# A minibinder against a rhamnogalacturonan lyase domain-containing protein

A methionine, just after a proline, marks a loop beside the strands that form this binding site. The target is a rhamnogalacturonan lyase domain-containing protein from Verrucomicrobiota, and the binder is an 81-residue helical minibinder. Every structure and outcome here is computed by a prediction model, and no binding has been measured.

Target: MSTKPQVLAWITCDSVYVDPATGKHTLLGIFSSLRAKEFPVVHPRMVWFLSFSDLTTGKHQLKMTIGLPMAEEEPRTIINREFESPGPQHRINLINDIHRLKFEEPGNYSILIEIDDQVVLASTFPIIAVNMPS

Starting binder: NELLSNEEVYKLLDEFYEYLKKLGPEEAEEIYEEALEALKDKSPSKQEVVQVVFDILADRSSYSAAKVKRLILFLVFRLSQ

Each trial mutates the binder and is compared with the working design, the best version so far.

## Helices 3 and 4 across the strands

Imagine the starting binder with Gln47→Glu, Val50→Gly and Ser80→Asp: how would its affinity compare? On the target, Gln47 hydrogen-bonds to the Val120 backbone, Val50 rests on Val119 and Ala122, and Ser80 grazes Asn108 and Thr124. Predicted affinity is far lower, with no reliable placement. Glycine may cost both packing and helix stability, though the new charges could also contribute.

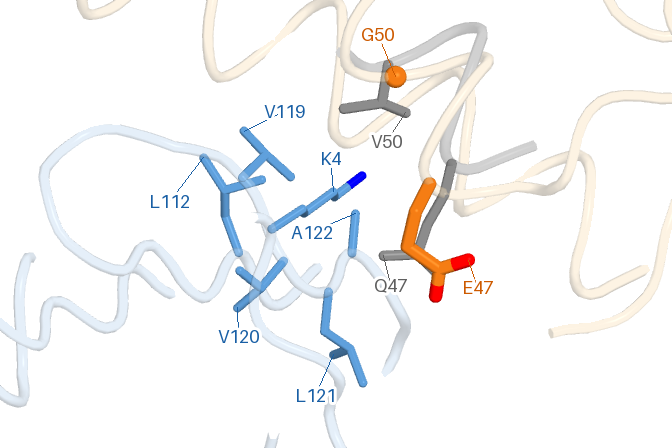
Gln47→Glu and Val50→Gly near target Val119, Val120 and Ala122, with old side chains gray, new ones orange and target residues blue. Here and below, any dashes link polar atoms that lie close in one sampled model; the text follows the consensus of the predictions, so the two can differ.

Do Ile72→Gln and Phe74→Leu damage the interface? Ile72 meets target Leu112, and Phe74 covers target Pro69 and Met70. Yes, predicted binding suffers badly. The model cannot dock this variant convincingly, perhaps because one nonpolar contact turns polar while another shrinks.

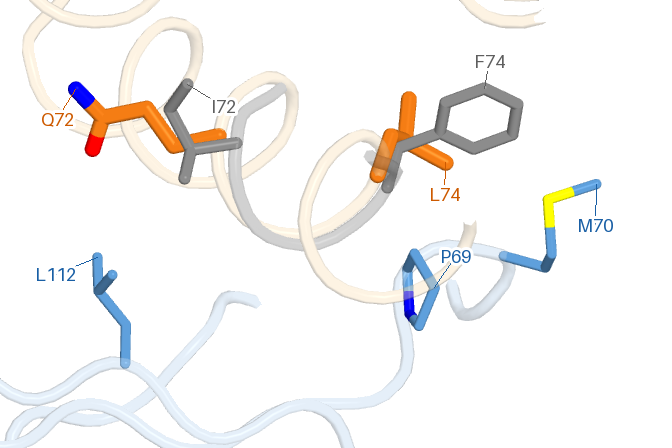
Ile72→Gln and Phe74→Leu with target Pro69, Met70 and Leu112.

What is the expected outcome of Val50→Ala, Arg70→Lys and Leu73→Phe? Val50 touches target Val119 and Ala122. Arg70 hydrogen-bonds to the target's Ala71 and Glu73 backbone and lies along Glu74 and Pro75, while Leu73 meets target Gly67, Pro75 and Ser110. Binding is predicted to be impaired, and the placement becomes uncertain. A ring may crowd position 73, but no mutation is isolated.

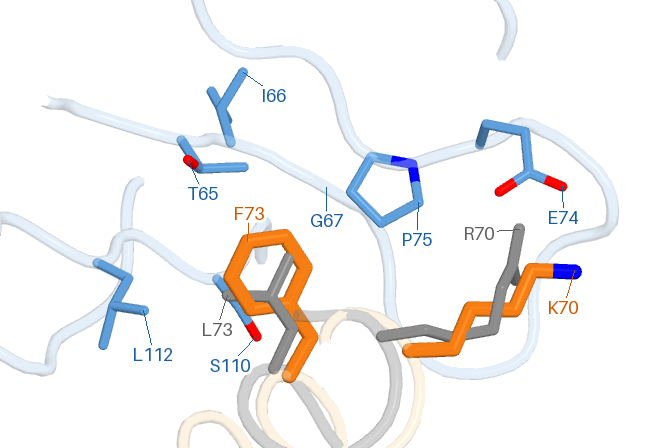
Arg70→Lys and Leu73→Phe near target Gly67, Glu74, Pro75 and Ser110.

What do Lys69→Arg and Leu73→Ile do to binding? Lys69 hydrogen-bonds to target Thr65, touches Leu112 and pairs with Glu114; Leu73 lies over target Gly67, Pro75 and Ser110. Predicted binding holds steady. Ile73 adds target Leu68 and Pro69, while Arg69 keeps the salt bridge but leaves Thr65 and Leu112 and nears the target's positive Lys63. Binder Tyr19 also loses a hydrogen bond, so gains and losses may cancel.

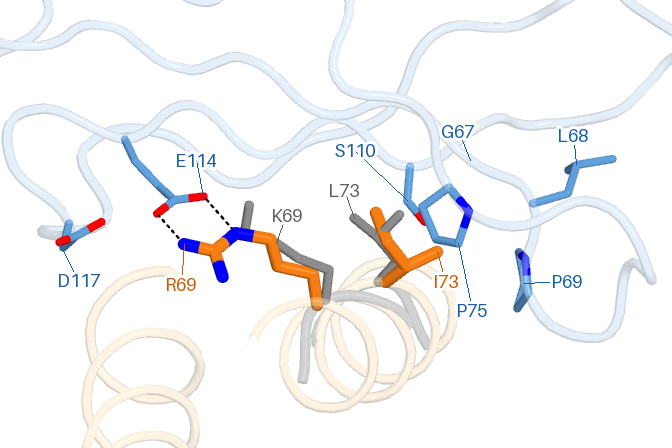
Lys69→Arg and Leu73→Ile near target Leu68, Pro69 and Glu114.

## The Pro69 loop and the strands beside it

How would affinity compare with Phe77→Tyr alone? Phe77 leans on target Pro69, and its backbone hydrogen-bonds to Ser110. Predicted affinity is roughly unchanged, so the starting binder remains the working design. Tyrosine keeps both interactions and reaches target Met70, suggesting room for a hydroxyl but little use for it.

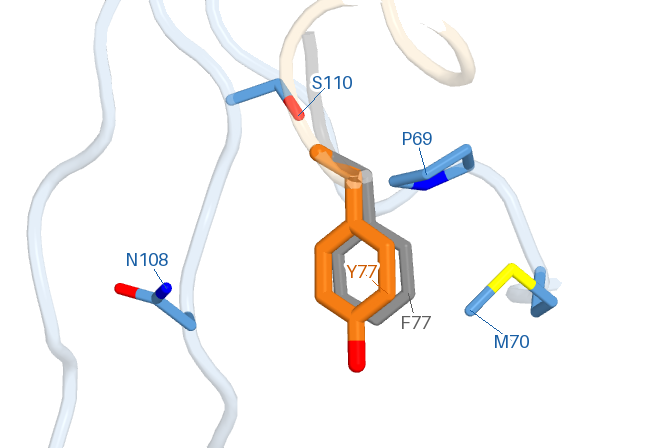
Phe77→Tyr with target Pro69, Met70, Asn108 and Ser110.

Do Val50→Asn and Gln51→Ile harm the interface? Both original residues touch target Val119; Val50 also meets Ala122, and Gln51 hydrogen-bonds to the Val119 backbone. Yes, predicted binding suffers. Asn50 keeps only Ala122, Ile51 presses against target Lys4 and Val119, and binder Gln47 loses its hydrogen bond. Polarity at 50 or branched bulk at 51 may unsettle helix 3.

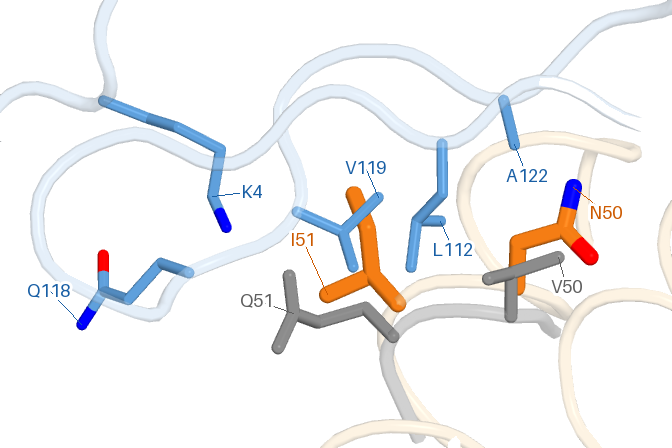
Val50→Asn and Gln51→Ile near target Lys4, Val119 and Ala122.

What should we expect from Tyr19→Leu and Val76→Gln? Tyr19, on helix 1, hydrogen-bonds to the target's Pro69 backbone and touches Met70, while Val76 sits on target Ser110, Ala122 and Ser123. Predicted binding is severely impaired, with no dependable docking. Leucine cannot make tyrosine's hydrogen bond, and glutamine may be too long and polar for its spot.

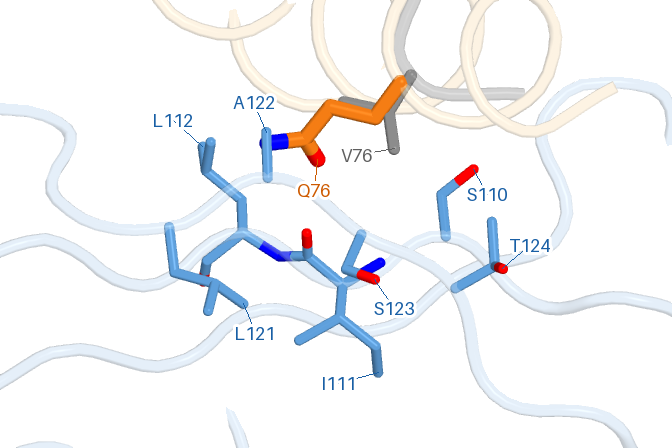
Val76→Gln, laid onto the earlier design's pose, near target Ser110, Ala122 and Ser123.

## Around Val119 and Glu114

What does Gln51→Ala do to binding? Gln51 lies against target Val119 and hydrogen-bonds to its backbone. The mutation strengthens predicted binding and enters the working design. Ala51 only brushes target Lys4 and Val119, but binder Gln47 shifts its hydrogen bond from Val120 to Ala122, and Phe54 gains target Leu112. Although binder Val50 leaves Val119 and Tyr19 leaves Met70, the smaller side chain seems to let helix 3 settle better.

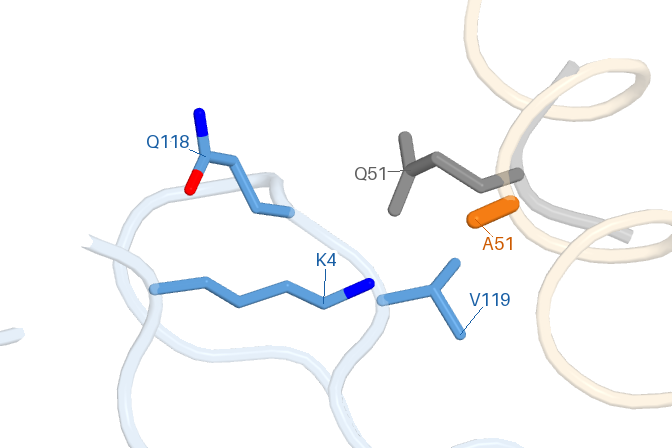
Gln51→Ala with target Lys4, Gln118 and Val119.

Imagine Lys69→Arg and Leu73→Ile again, now alongside Ala51: how would affinity compare? Lys69 engages target Thr65, Pro75, Leu112 and Glu114, and Leu73 meets Gly67, Pro75 and Ser110. Predicted affinity is higher, and both mutations are kept. The new residues make the same contacts as before, but now binder Tyr19 regains target Met70 and Arg70 forms a salt bridge with target Glu74. The pair's value apparently depends on how the rest of the binder sits.

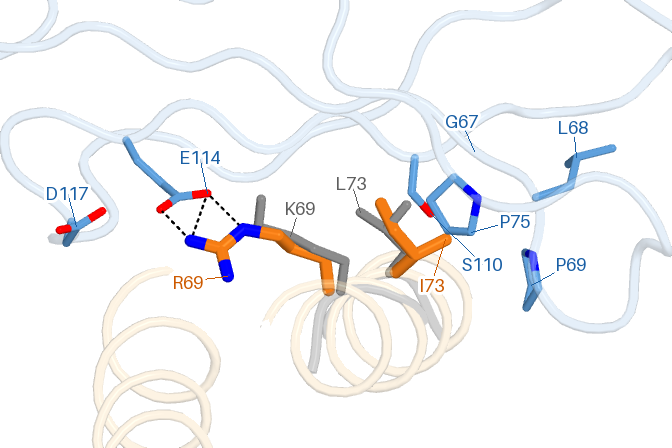
Lys69→Arg and Leu73→Ile near target Gly67, Pro75, Glu114 and Asp117.

Do Phe54→Arg and Phe77→Ser damage the interface? Phe54 covers target Leu112, Glu114 and Val119, while Phe77 rests on target Pro69. Yes, predicted binding suffers greatly, and no trustworthy placement emerges. Any attraction between arginine and Glu114 probably cannot repay the loss of both rings.

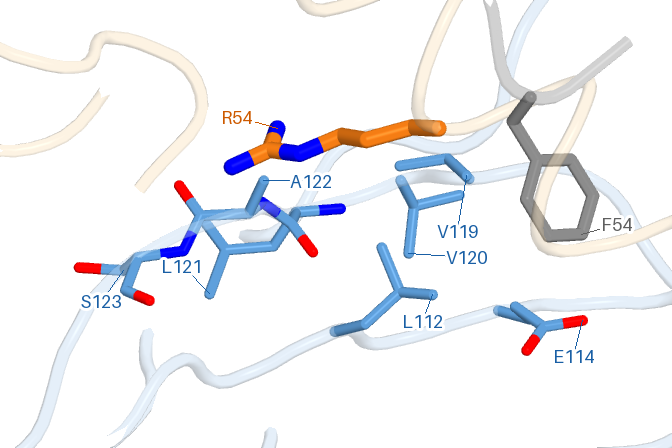
Phe54→Arg, laid onto the earlier design's pose, near target Leu112, Glu114 and Val119.

What is the expected result of Val50→Thr, Phe54→His and Phe74→Gln? Val50 touches target Ala122, Phe54 spans Leu112, Glu114 and Val119, and Phe74 meets Pro69. Predicted binding is heavily impaired. Thr50 and Gln74 keep their partners, but His54 retains only Val119, binder Ile73 leaves target Leu68, and Phe77 loses its backbone bond to Ser110. Polar replacements probably suit these largely nonpolar patches poorly.

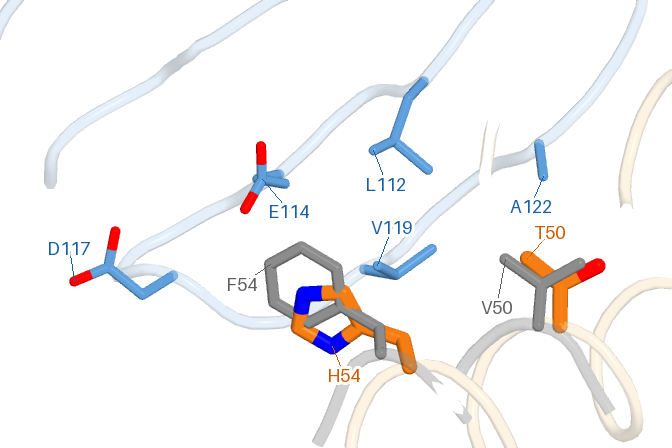
Val50→Thr and Phe54→His near target Leu112, Val119 and Ala122.

## The Ser110 and Leu112 strand

What do Ala51→Ile, Val76→Leu and Phe77→Leu do to binding? Ala51 skims target Lys4 and Val119, Val76 sits on Ser110, Ala122 and Ser123, and Phe77 meets Pro69. They sharply weaken predicted binding, leaving the placement unresolved. All three remain nonpolar, so shape is the likely problem, possibly including renewed bulk at 51.

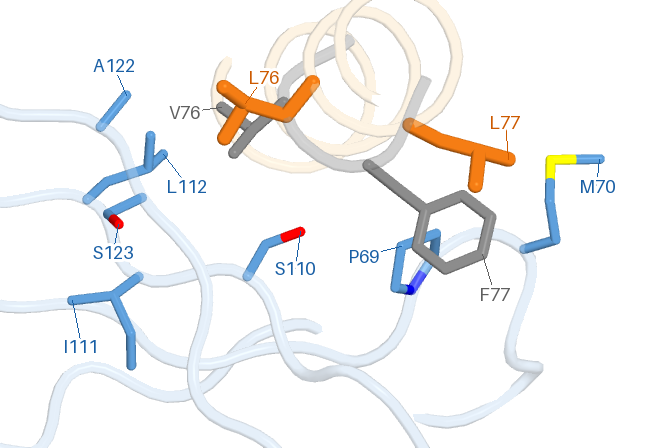
Val76→Leu and Phe77→Leu near target Pro69, Ser110 and Ala122.

How would affinity compare with only Phe54→Tyr? Phe54 lies across target Leu112, Glu114 and Val119. Predicted affinity is lower. Tyr54 hydrogen-bonds to Glu114 and reaches target Asp117 but leaves Leu112, suggesting that the hydroxyl draws the ring off a more valuable nonpolar contact.

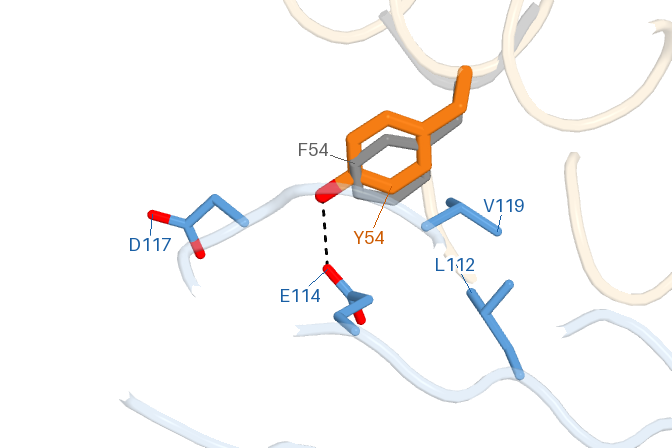
Phe54→Tyr with target Leu112, Glu114, Asp117 and Val119.

Does Ile73→Thr hurt the interface? Ile73 touches target Gly67, Leu68, Pro69, Pro75 and Ser110. Yes, predicted binding suffers. Thr73 keeps the backbone hydrogen bond to Ser110 but no longer reaches Pro75, so it is probably too small and polar to fill this space.

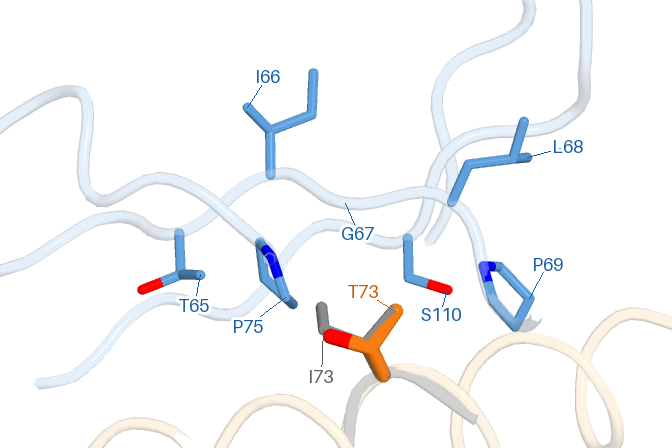
Ile73→Thr near target Gly67, Pro69, Pro75 and Ser110.

## Helix 4 from Glu74 to Ala122

What should we expect from Val50→Leu, Arg70→Phe and Gln81→Phe? Val50 meets target Ala122, and Gln81 has no lasting partner. Arg70 bonds to the target's Ala71 backbone, lies on Pro75 and pairs with Glu74. Predicted binding is greatly impaired, without a credible docked structure. Phenylalanine cannot form that salt bridge, and leucine may crowd position 50.

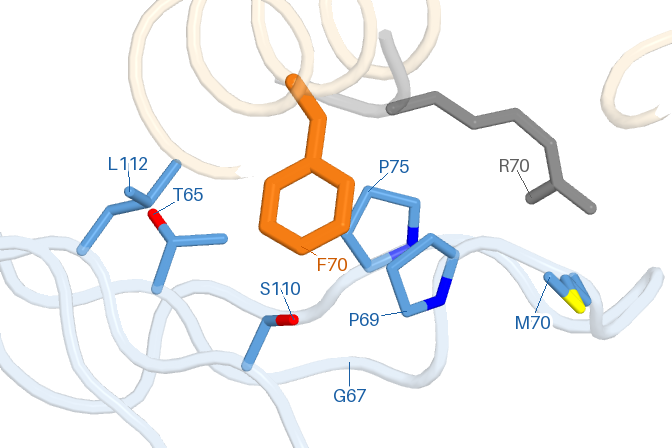
Arg70→Phe near target Pro69, Met70 and Pro75.

What do Leu20→Met, Arg70→Lys and Val76→Ile do to binding? Leu20 makes no steady target contact, Arg70 engages target Ala71, Glu74 and Pro75, and Val76 meets Ser110, Ala122 and Ser123. They strengthen predicted binding, and all are carried forward. Met20 stays off the interface, Lys70 keeps the salt bridge without the backbone bond, and Ile76 adds target Leu112. Binder Val50 regains Val119, Phe77 gains Leu68, and Ile73 trades Pro69 for Thr65. Fuller packing is a plausible cause, though no single mutation can be credited.

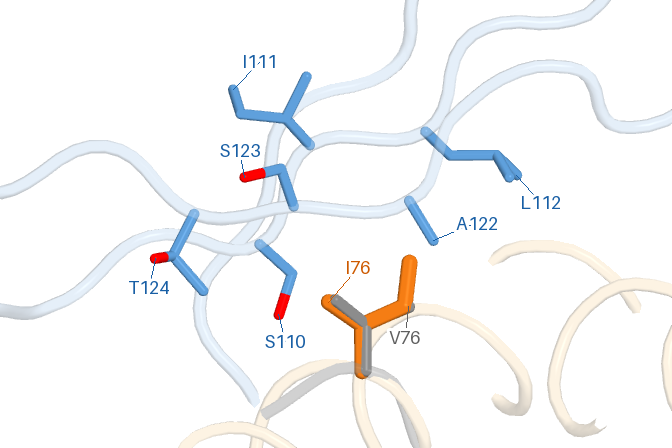
Val76→Ile near target Ser110, Leu112, Ala122 and Ser123.

Imagine Gln47→Arg, Phe54→Leu and Ile76→Thr: how would affinity compare? Gln47 hydrogen-bonds to the target's Ala122 backbone, Phe54 covers Leu112, Glu114 and Val119, and Ile76 spans Ser110, Leu112, Ala122 and Ser123. Predicted affinity is far lower, with no settled placement. Shrinking both side chains over Leu112 may be responsible, as may the long, charged arginine.

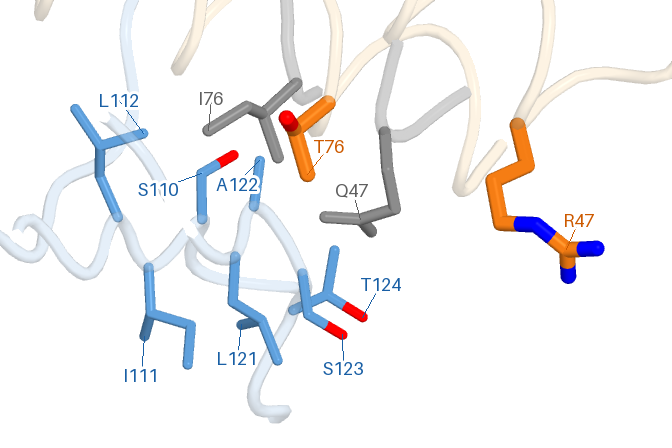
Gln47→Arg and Ile76→Thr near target Ser110, Leu112 and Ala122.

Do Lys22→Ser, Ala66→Lys and Phe77→Tyr damage the interface? Neither Lys22 nor Ala66 holds a target contact, while Phe77 rests on target Leu68 and Pro69. No, predicted binding holds, and the working design stays unchanged. Ser22 remains clear of the target, Lys66 touches target Glu74, and Tyr77 keeps the ring's contacts. These changes seem to add little.

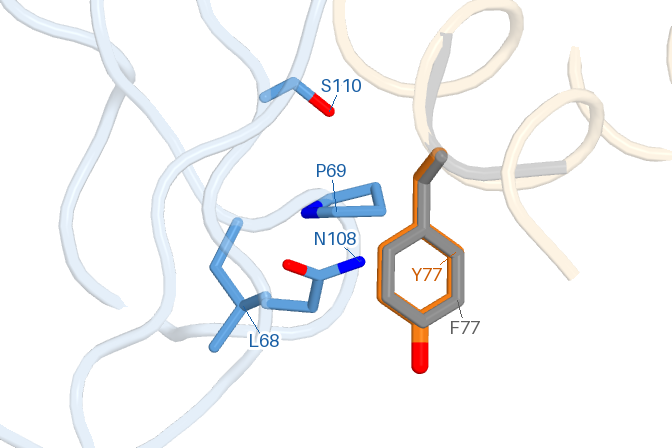
Phe77→Tyr with target Leu68, Pro69, Asn108 and Ser110.

## What this target wants

The best design carries Leu20→Met, Gln51→Ala, Lys69→Arg, Arg70→Lys, Leu73→Ile and Val76→Ile. Its interface is confidently modelled, and its predicted binding is far better than the starting binder's.

Final binder: NELLSNEEVYKLLDEFYEYMKKLGPEEAEEIYEEALEALKDKSPSKQEVVAVVFDILADRSSYSAAKVRKLIIFLIFRLSQ

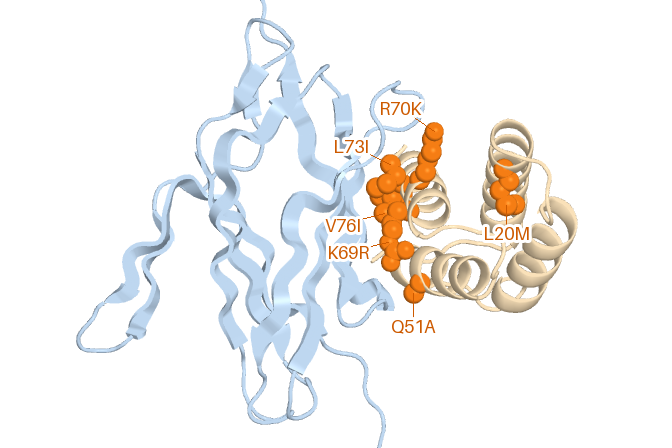
The final complex, with the target pale blue, the binder pale orange and side chains that differ from the start as orange spheres.

The predictions favor a nonpolar core of binder Phe54, Ile72, Ile73 and Ile76 over the target's strands, with Phe54, Ile72 and Ile76 converging on Leu112. On helix 3, they favor Gln47 bonding to the target backbone, valine at 50 and a small alanine at 51. Binder Tyr19, Phe74 and Phe77 supply rings for the target's Leu68, Pro69 and Met70 loop, with tyrosine also tolerated at 77. At the rim, positive side chains at binder 69 and 70 meet the target's acidic Glu114, Asp117 and Glu74.

The clearest substitutions to avoid are tyrosine at 54 and threonine at 73, each predicted to weaken binding alone. Less certainly, because they come from combined mutations, the predictions also disfavor polar residues elsewhere in the core, branched bulk at 51, and loss of the aromatic rings or the charge at 70.